The binder covers a mixed surface on its target: a flexible, partly greasy stretch near the start of the chain, a tryptophan and leucines on nearby helices, and a charged edge where an arginine and a glutamate stand close to another leucine. The target is UPF0146 protein DRN68_04760, from Nitrososphaerota, and the sequence shown may be only one domain of it.

Target sequence: MRRRESLSGLQNLNKPPKYFLEIAELIANLYPNAEKIVEIGVGSAPWTLLNLRKLLPKTILLAIDTDQDSIMRLRELGLNAEVDDITNPRIELYQESSLIYSIRPPMELINPMARVAEKVGADALILPLSEDSYLYEFKSPWSRVNHPSLLAFILRHG

On that chain, the greasy stretch includes Leu10 and Leu13, the helical patch centers on Trp47 and Leu50, and the charged edge is formed by Arg73 and Glu76, beside Leu77. The binder is an 82-residue minibinder. Its second and third helices supply most of the contacts, and its first helix adds a salt bridge from Arg7 to the target's Glu76.

Starting binder sequence: SIPAYIRRRALEAREKYGEDGFIIIVIAAFQVLDIVKEGEDELLGQVIQQAREKIEDEEFKRDAEEALREVYEEVKRRLAAQ

Here is the predicted structure of the unmutated complex.
Amino acid sequence: MRRRESLSGLQNLNKPPKYFLEIAELIANLYPNAEKIVEIGVGSAPWTLLNLRKLLPKTILLAIDTDQDSIMRLRELGLNAEVDDITNPRIELYQESSLIYSIRPPMELINPMARVAEKVGADALILPLSEDSYLYEFKSPWSRVNHPSLLAFILRHG
Amino acid sequence: SIPAYIRRRALEAREKYGEDGFIIIVIAAFQVLDIVKEGEDELLGQVIQQAREKIEDEEFKRDAEEALREVYEEVKRRLAAQ
């Protein structure tokens, strides 16, 4: 049996700081007046949230991860962070969200994220791990975000 | 404990380089802990490079790399003793 939980944070080690800044800028441009934004699977390096904190100082930012140690580390950085598994969610954590997003998540989180976003009236945004995999998983109603350097898919609530 | 050790190293960086010193070092040092726990030690260079890319000051870049390599050796030693 192969563990893959640690790979979400470690997989982001090959991404330059500009990558996380561009994601934060994209989100801030799309949601300048958001009341609340949630990142799923934040892991140990919350650079997008730290950038968003500066860009959207009035927005409530919440980090969600299944790993309690990661959540404790995030809280020490002054971030709102809660332990939850979005495949079996405590739905109240996601209430009032404008956006729920994830950076390079495991594929099994895509559908749960979509379901939670729809339930609470939020949009969902995913920056996928692999171009080949995402073409199959992100068909309608997902839309590709028009961005010069980021590969991202958005699901808008109705 | 290892988290307390990491926090002490981040506080040392705060004393010299301010809050950016704390944030950069504490994040990178916990990434070092994570790569050691997962047996991904070859990623240490990437952890150090990401931290250095957040730093403009050349003295801080050198101090950060030295600190993170020291964190790596100490974390590795402590985990091997458990």
């Amino acid at each position: 049996m192969r563990r893959r939980e640690s790979l979400s944070g470690l997989q982001n080690l090959n991404k330059p700081p500009k990558y996380f800044l561009e994601i934060a800028e994209l989100i801030a441009n799309l949601y300048p007046n958001a009341e609340k934004i949630v990142e799923i699977g934040v892991g140990s390096a919350p650079w997008t949230l730290l950038n968003l904190r500066k860009l959207l100082p009035k927005t409530i930012l919440l980090a969600i991860d299944t790993d309690q140690d990661s959540i404790m580390r995030l809280r020490e950085l002054g971030l709102n962070a809660e332990v939850d598994d979005i495949t079996n969610p405590r739905i109240e954590l996601y209430q009032e969200s404008s956006l729920i997003y994830s950076i390079r998540p495991p594929m099994e989180l895509i559908n749960p994220m979509a379901r939670v976003a729809e339930k609470v009236g939020a949009d969902a945004l995913i920056l996928p791990l692999s171009e080949d995999s995402y073409l199959y998983e992100f068909k309608s109603p997902w839309s590709r975000v028009n961005h010069p350097s980021l590969l991202a898919f958005i699901l808008r609530h109705g | 404990s290892i988290p307390a050790y990491i926090r002490r190293r981040a506080l040392e960086a705060r004393e010299k380089y301010g809050e950016d010193g704390f944030i950069i070092i504490v994040i990178a040092a916990f990434q070092v802990l994570d790569i050691v726990k997962e047996g991904e030690d070859e990623l240490l260079g990437q952890v150090i490079q990401q931290a250095r890319e957040k730093i403009e000051d050349e003295e801080f870049k050198r101090d950060a790399e030295e600190a993170l390599r020291e964190v790596y050796e100490e974390v590795k030693r402590r985990l091997a003793a458990q």

The structures here are computer models, and each outcome is a verdict from predicted interface scores, not from a measured affinity. Each mutant below was built on the best design so far and compared with it.

## Aspartate 34 to glutamine

The mutation of aspartate 34 to glutamine, on the binder's second helix, had a negative predicted effect, so the starting design remained the best so far. Asp34 had made a salt bridge with the target's Arg73 and a hydrogen bond to Ser44. Gln34 kept the hydrogen bond and gained contact with Leu10, but the salt bridge was gone. Glutamine is close to aspartate in character but carries no charge, and the loss of that charge opposite an arginine probably explains the lower rank.

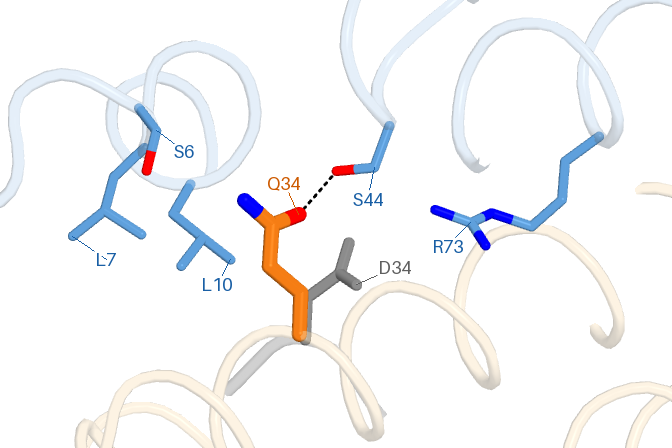
Aspartate 34 to glutamine, with the old side chain in gray, the new one in orange and target residues including Ser44, Arg73 and Leu10 in blue. Throughout, dashed lines are the polar contacts of just the one model drawn; the text follows the consensus of the predictions, so the two can differ.

## Lysine 54 to tyrosine

With lysine 54 changed to tyrosine on the third helix, predicted affinity increased, and this mutant became the best design so far. Lys54 had lain against the target's Pro17 and Trp47, and Tyr54 touched the same two residues. What changed was the kind of side chain: a charged one gave way to an aromatic one, which is likely a better match for a proline and a tryptophan. Elsewhere the binder's Val26 picked up contact with Leu77, while Asp34 lost its hydrogen bond to Ser44 but kept its salt bridge with Arg73.

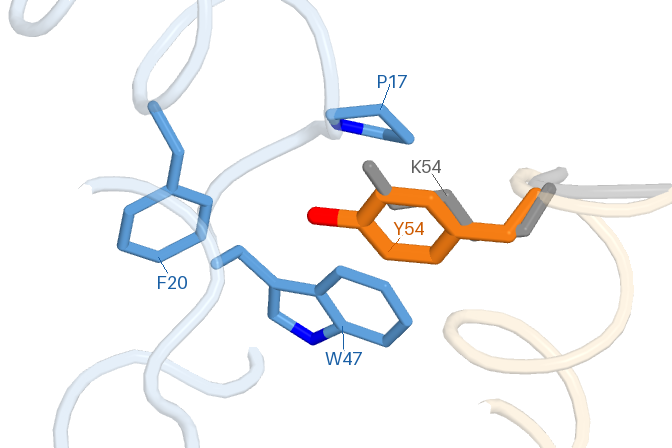
Lysine 54 to tyrosine, shown beside the target's Pro17, Phe20 and Trp47.

## Glutamate 40 to tryptophan

Glutamate 40 sits in the loop between the second and third helices, and its mutation to tryptophan was predicted to be tolerated, with no real change in rank. The best design so far was kept. Glu40 had made no lasting contact with the target. Trp40 reached Leu7 and Leu10, yet this brought no predicted gain. One possible reason is that the start of the target chain is too loosely held to reward a large new side chain there.

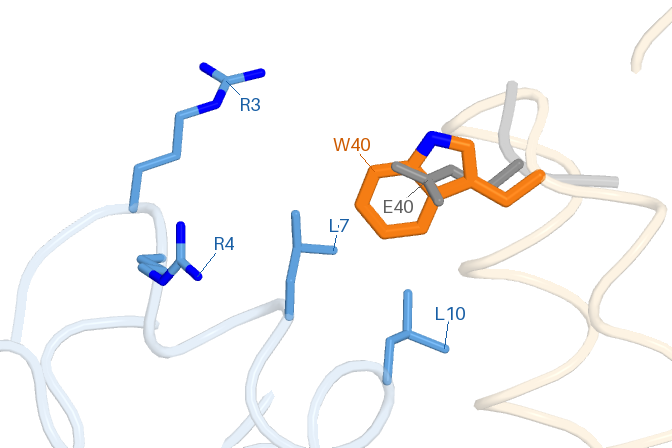
Glutamate 40 to tryptophan, near the target's Arg3, Arg4, Leu7 and Leu10.

## Phenylalanine 30 to glutamate

Changing phenylalanine 30 to glutamate, in the middle of the second helix, was predicted to be strongly damaging, and the mutation was not carried forward. Phe30 had rested against the target's Arg73. Glu30 stayed in contact with that arginine and even formed a salt bridge with it, which on paper looks like an improvement. At the same time, the binder's Ile23 lost its contact with Trp47. The contacts alone do not account for so large a drop.

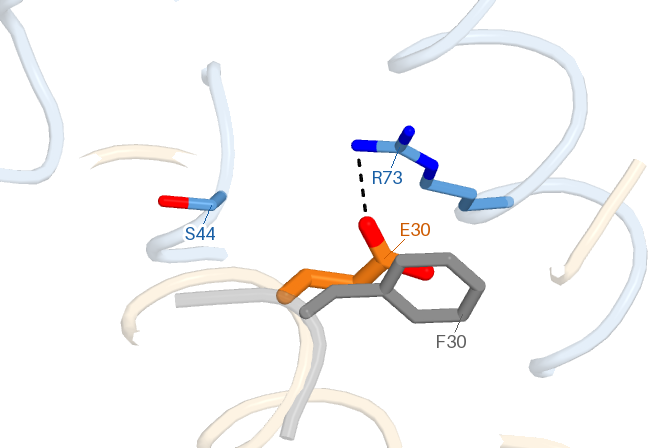
Phenylalanine 30 to glutamate, facing the target's Arg73 with Ser44 nearby.

## Leucine 43 to tryptophan

The swap of leucine 43 for tryptophan, on the third helix, left the predicted rank about where it was, so the best design so far did not change. Leu43 had touched the target's Leu13, and Trp43 did the same. Both side chains are hydrophobic, and the extra size of tryptophan seems to have found nothing more to hold.

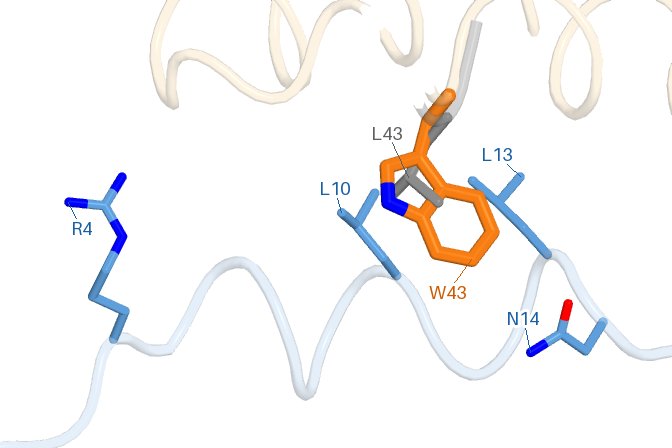
Leucine 43 to tryptophan, among the target's Arg4, Leu10, Leu13 and Asn14.

## Isoleucine 27 to tyrosine

Isoleucine 27 to tyrosine, on the second helix, ranked far lower than the best design so far and was dropped. Ile27 had touched the target's Pro46, Trp47 and Leu77, a hydrophobic cluster near the center of the interface. Tyr27 kept only Pro46. The binder's Ile23 gained contact with Leu50, but that did not make up the difference. Tyrosine is bulkier and more polar than isoleucine, and it probably could not fit into the same space.

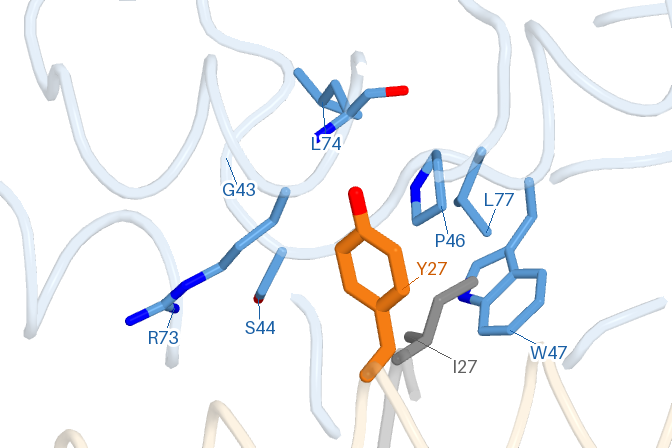
Isoleucine 27 to tyrosine, with the target's Pro46, Trp47 and Leu77 among the residues drawn.

## Isoleucine 23 to tryptophan with tyrosine 54 to serine

This mutant paired isoleucine 23 to tryptophan on the second helix with tyrosine 54 to serine on the third. Predicted affinity decreased sharply, and neither mutation was kept. Ile23 had touched the target's Trp47 and Leu77, while Tyr54 had covered Pro17 and Trp47. The model of the mutant was too uncertain to say where either new side chain settled. Both positions had touched Trp47, so the pair may have weakened the same patch from two sides, but this result cannot divide the blame between them.

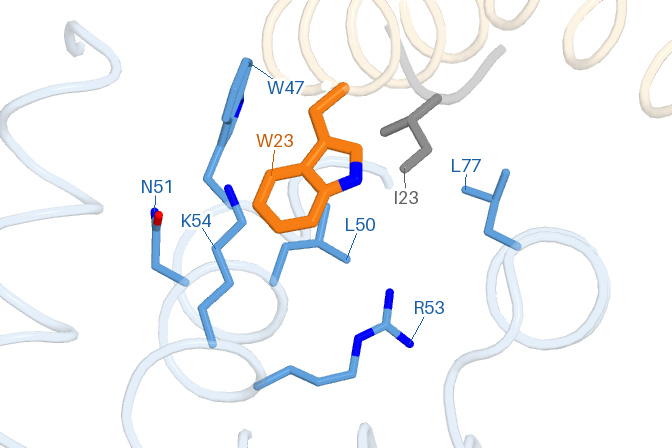
Isoleucine 23 to tryptophan, from the paired mutant, near the target's Trp47, Leu50 and Leu77.

## Leucine 33 to aspartate

Leucine 33 to aspartate, on the second helix, was predicted to be tolerated: the mutant ranked level with the best design so far, which stayed in place. Leu33 had only grazed the target's Arg73, and Asp33 did no more. An acidic group near an arginine might be expected to help, but the side chain appears to sit too far toward the rim to matter. A few contacts shifted elsewhere, including a new salt bridge between the binder's Asp20 and the target's Lys54, without a visible effect on rank.

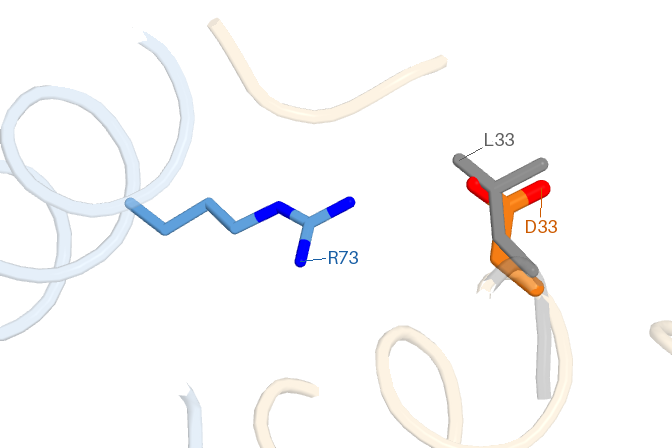
Leucine 33 to aspartate, at the edge of the interface near the target's Arg73.

## Isoleucine 23 to tryptophan

Here isoleucine 23 to tryptophan was tried alone, with Tyr54 left in place. The predicted effect was negative, though less severe than for the earlier pair, and the best design so far was unchanged. Trp23 kept contact with the target's Leu77 and gained Leu50, but lost Trp47. The binder's Ile27 also lost Leu77. The larger ring system probably crowded a site that isoleucine had filled neatly. Since the pair fared worse still, serine at position 54 seems to have added harm of its own.

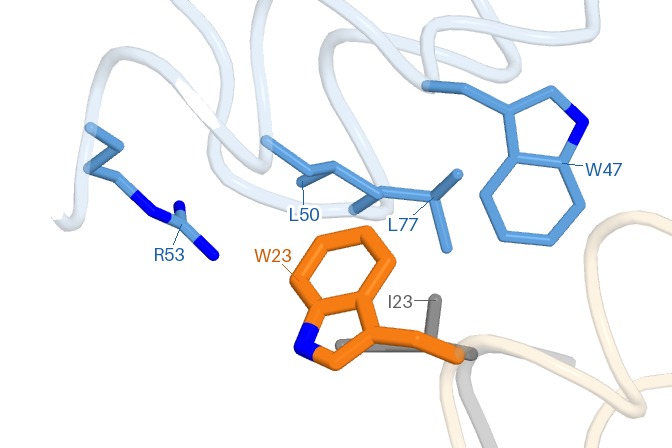
Isoleucine 23 to tryptophan alone, with the target's Trp47, Leu50, Arg53 and Leu77.

## Phenylalanine 30 to asparagine with glutamate 38 to glutamine

Two mutations on the second helix came together in this mutant: phenylalanine 30 to asparagine and glutamate 38 to glutamine. The combination was predicted to be advantageous, and both were carried forward in the new best design so far. Phe30 had rested on the target's Arg73. Asn30 kept that contact and added a hydrogen bond, a reasonable exchange for a small polar side chain beside an arginine. Glu38 had touched Leu7, whereas Gln38 touched Leu10. No mutant separated the two, so the credit stays shared.

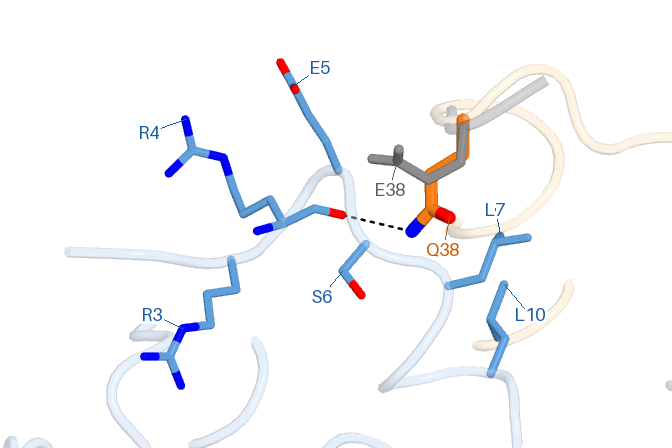
Glutamate 38 to glutamine, near the target's Leu7 and Leu10 at the start of its chain.

## Aspartate 34 to threonine

Aspartate 34 to threonine ranked lower than the best design so far and was set aside. Asp34 had again been holding the target's Arg73 through a salt bridge. Thr34 touched Leu10 instead. The binder's Asn30 also lost its hydrogen bond to Arg73, and Ile23 lost Trp47. As with glutamine at this position, an uncharged side chain cannot replace the salt bridge, which is the likeliest reason for the decline.

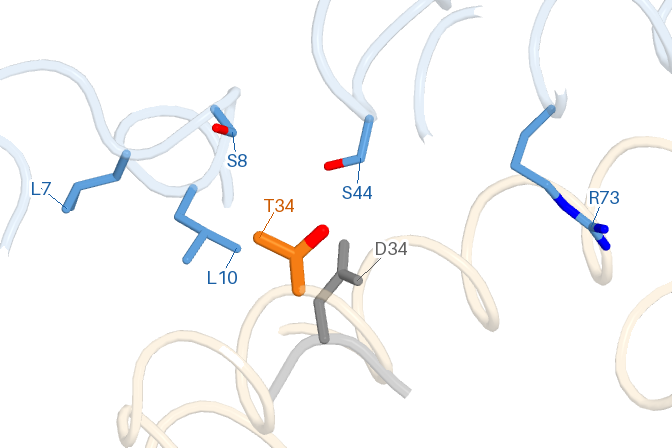
Aspartate 34 to threonine, with the target's Leu10, Ser44 and Arg73 among the residues drawn.

## Isoleucine 23 to tyrosine with tyrosine 54 to leucine

This mutant joined isoleucine 23 to tyrosine with tyrosine 54 to leucine, and its predicted affinity was essentially unchanged. The best design so far was retained. Tyr23 kept Ile23's contacts with the target's Trp47 and Leu77, and added Leu50 and a hydrogen bond to Arg53. Leu54 held on to Pro17 and Trp47, as Tyr54 had. Against those gains, the binder's Arg7 lost its salt bridge with Glu76. Gains and losses may have canceled, though the pair does not show what either mutation did by itself.

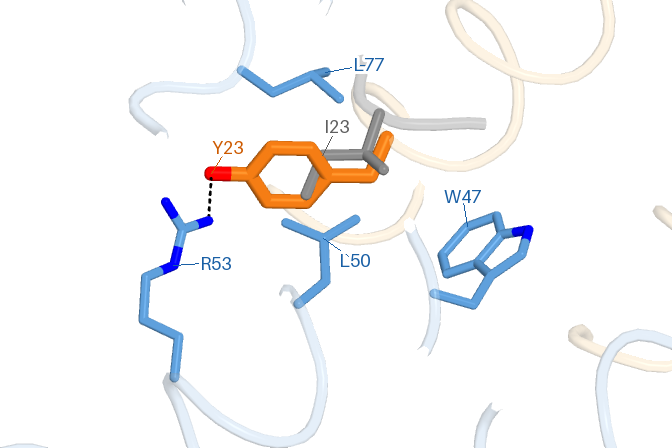
Isoleucine 23 to tyrosine, near the target's Trp47, Leu50, Arg53 and Leu77.

## Valine 26 to tyrosine

With valine 26 changed to tyrosine on the second helix, the mutant ranked higher and became the best design so far. Val26 had touched only the target's Leu77. Tyr26 kept that leucine and extended to Arg73 and Glu76 on the charged edge. A larger aromatic side chain can cover more of this surface than valine, which probably explains the predicted gain. The binder's Ile27 also regained contact with Ala45.

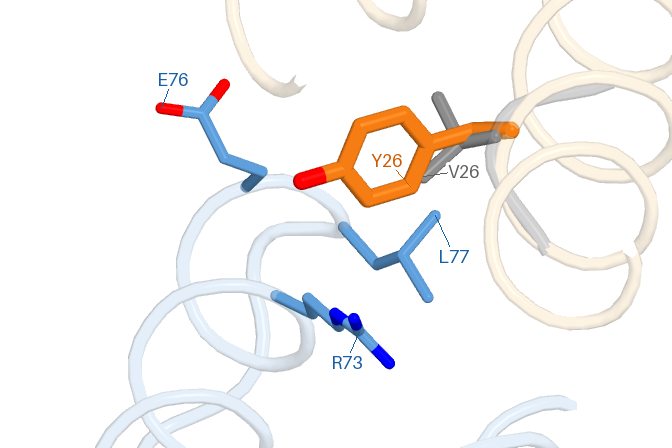
Valine 26 to tyrosine, across the target's Arg73, Glu76 and Leu77.

## Phenylalanine 22 to proline with tyrosine 26 to arginine

Phenylalanine 22 to proline and tyrosine 26 to arginine were made together on the second helix. The predicted effect was negative, and both were left behind. Phe22 had touched the target's Leu77, and Pro22 made no lasting contact. Arg26 formed a salt bridge with Glu76 and kept Leu77, but lost Arg73. The binder's Ile23 also came away from Trp47 and Leu77. Proline tends to disrupt helices, so it may have disturbed its neighbors, but the two mutations cannot be judged separately.

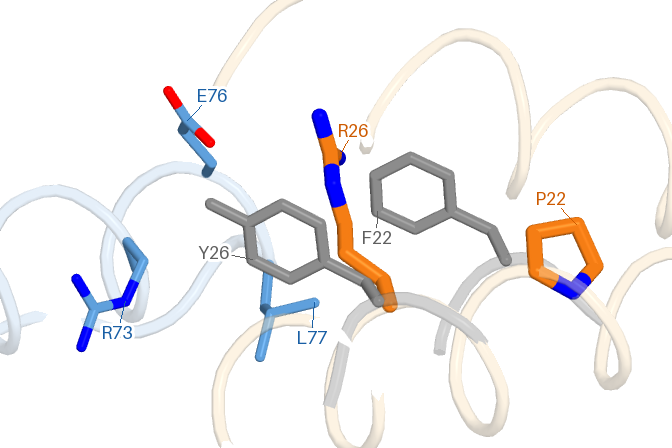
Phenylalanine 22 to proline and tyrosine 26 to arginine, near the target's Arg73, Glu76 and Leu77.

## Asparagine 30 to valine with glutamate 53 to aspartate

This mutant combined asparagine 30 to valine on the second helix with glutamate 53 to aspartate on the third. Predicted affinity decreased, and the best design so far stood. Asn30 had both touched the target's Arg73 and formed a hydrogen bond with it. Val30 kept the touch but, being nonpolar, could not keep the bond. Asp53 still contacted Pro17, as Glu53 had. The lost hydrogen bond is the clearest change, but the pairing leaves its share uncertain.

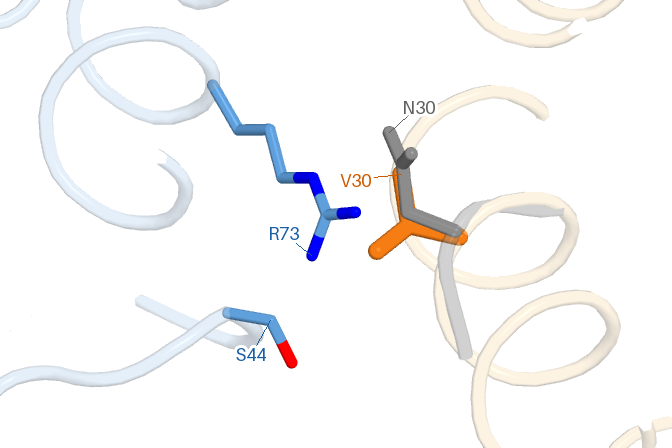
Asparagine 30 to valine, facing the target's Arg73 with Ser44 nearby.

## Glutamine 50 to glutamate

Glutamine 50 to glutamate, on the third helix, was predicted to be damaging and was not adopted. The side chain of Gln50 had formed hydrogen bonds to the target's backbone at Asn12, Leu13 and Lys15, while also touching Leu13. Glu50 kept only the contact with Leu13. The two side chains are nearly the same size, so the difference probably lies in replacing a neutral amide with a negative charge.

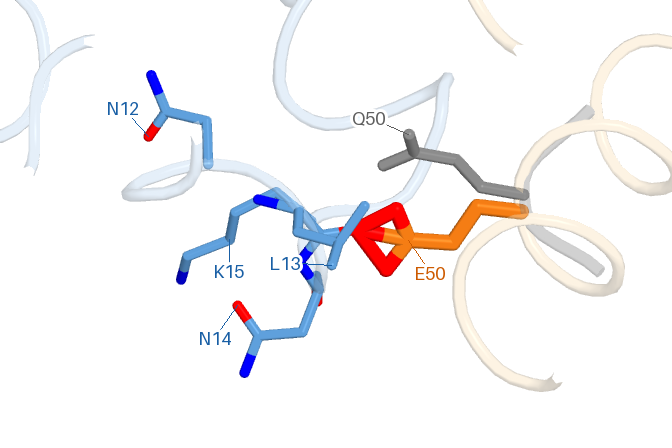
Glutamine 50 to glutamate, beside the target's Asn12, Leu13, Asn14 and Lys15.

## Tyrosine 26 to phenylalanine

Tyrosine 26 to phenylalanine made almost no difference to the predicted rank, and the best design so far kept its tyrosine. Phe26 touched the same target residues as Tyr26 had: Arg73, Glu76 and Leu77. The mutation removes only a hydroxyl group, which suggests that the aromatic ring does most of the work at this position.

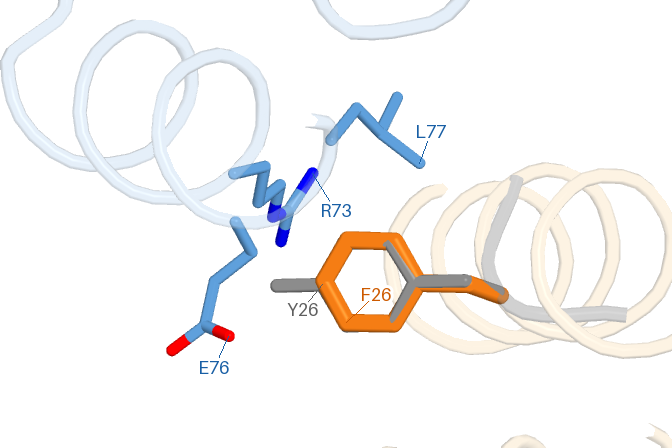
Tyrosine 26 to phenylalanine, against the target's Arg73, Glu76 and Leu77.

## Tyrosine 54 to valine

Tyrosine 54 to valine was also predicted to be tolerated, ranking about level with the best design so far, which did not change. Val54 still touched the target's Pro17 and Trp47, as Tyr54 had. Around it, the binder's Leu43 lost Leu13, and Gln50 exchanged its hydrogen bond at Asn12 for contact with Pro17. A smaller hydrophobic side chain seems to serve here about as well as the aromatic one.

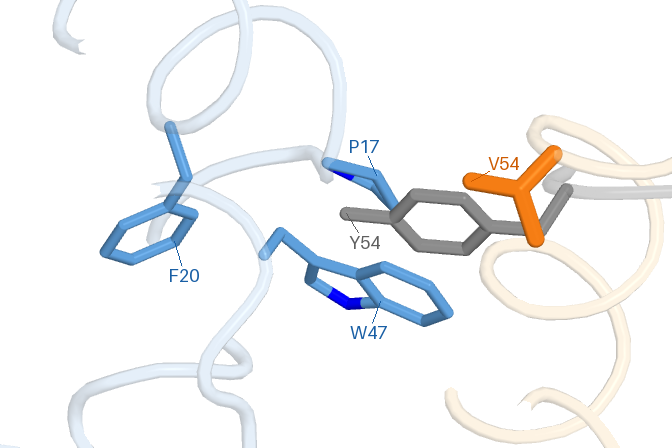
Tyrosine 54 to valine, near the target's Pro17, Phe20 and Trp47.

## The best design overall

The best design overall was the valine 26 to tyrosine mutant, which also carried tyrosine 54, asparagine 30 and glutamine 38. It ranked far higher than the starting design, and its interface was modeled with confidence.

Final binder sequence: SIPAYIRRRALEAREKYGEDGFIIIYIAANQVLDIVKQGEDELLGQVIQQAREYIEDEEFKRDAEEALREVYEEVKRRLAAQ

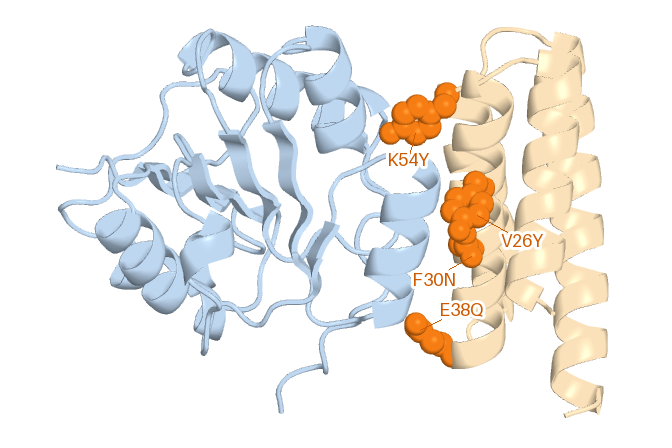
The whole final complex, with the target in pale blue, the binder in pale orange and the side chains that differ from the start as orange spheres.

## What this target wants from a binder

The predictions favor a hydrophobic core on the second helix, set against the target's Trp47 and Leu77. Position 27 favors isoleucine, and tyrosine there was strongly damaging. Position 23 also suits isoleucine. Tryptophan ranked lower there, while tyrosine was tolerated, though only alongside a change at position 54.

At the charged edge, position 34 calls for aspartate opposite Arg73, since neither glutamine nor threonine held its rank. Position 26 favors a broad aromatic side chain, tyrosine or phenylalanine, over valine. At position 30, asparagine looks suitable and glutamate is best avoided, but asparagine arrived with another mutation, and so did the valine that ranked lower.

On the third helix, position 50 needs a neutral glutamine to bond with the target's backbone near Leu13. Position 54, facing Pro17 and Trp47, favors a hydrophobic or aromatic side chain over lysine, and probably over serine. Positions 33, 40 and 43 accepted very different side chains with little predicted effect, so they offer less to gain.

The broader lesson is to judge a new contact by what it costs. Several mutants gained a contact, even a salt bridge, and still ranked no higher, often while contacts to Trp47 or Arg73 were lost. All of this remains a prediction, and whether any of these designs binds is unknown.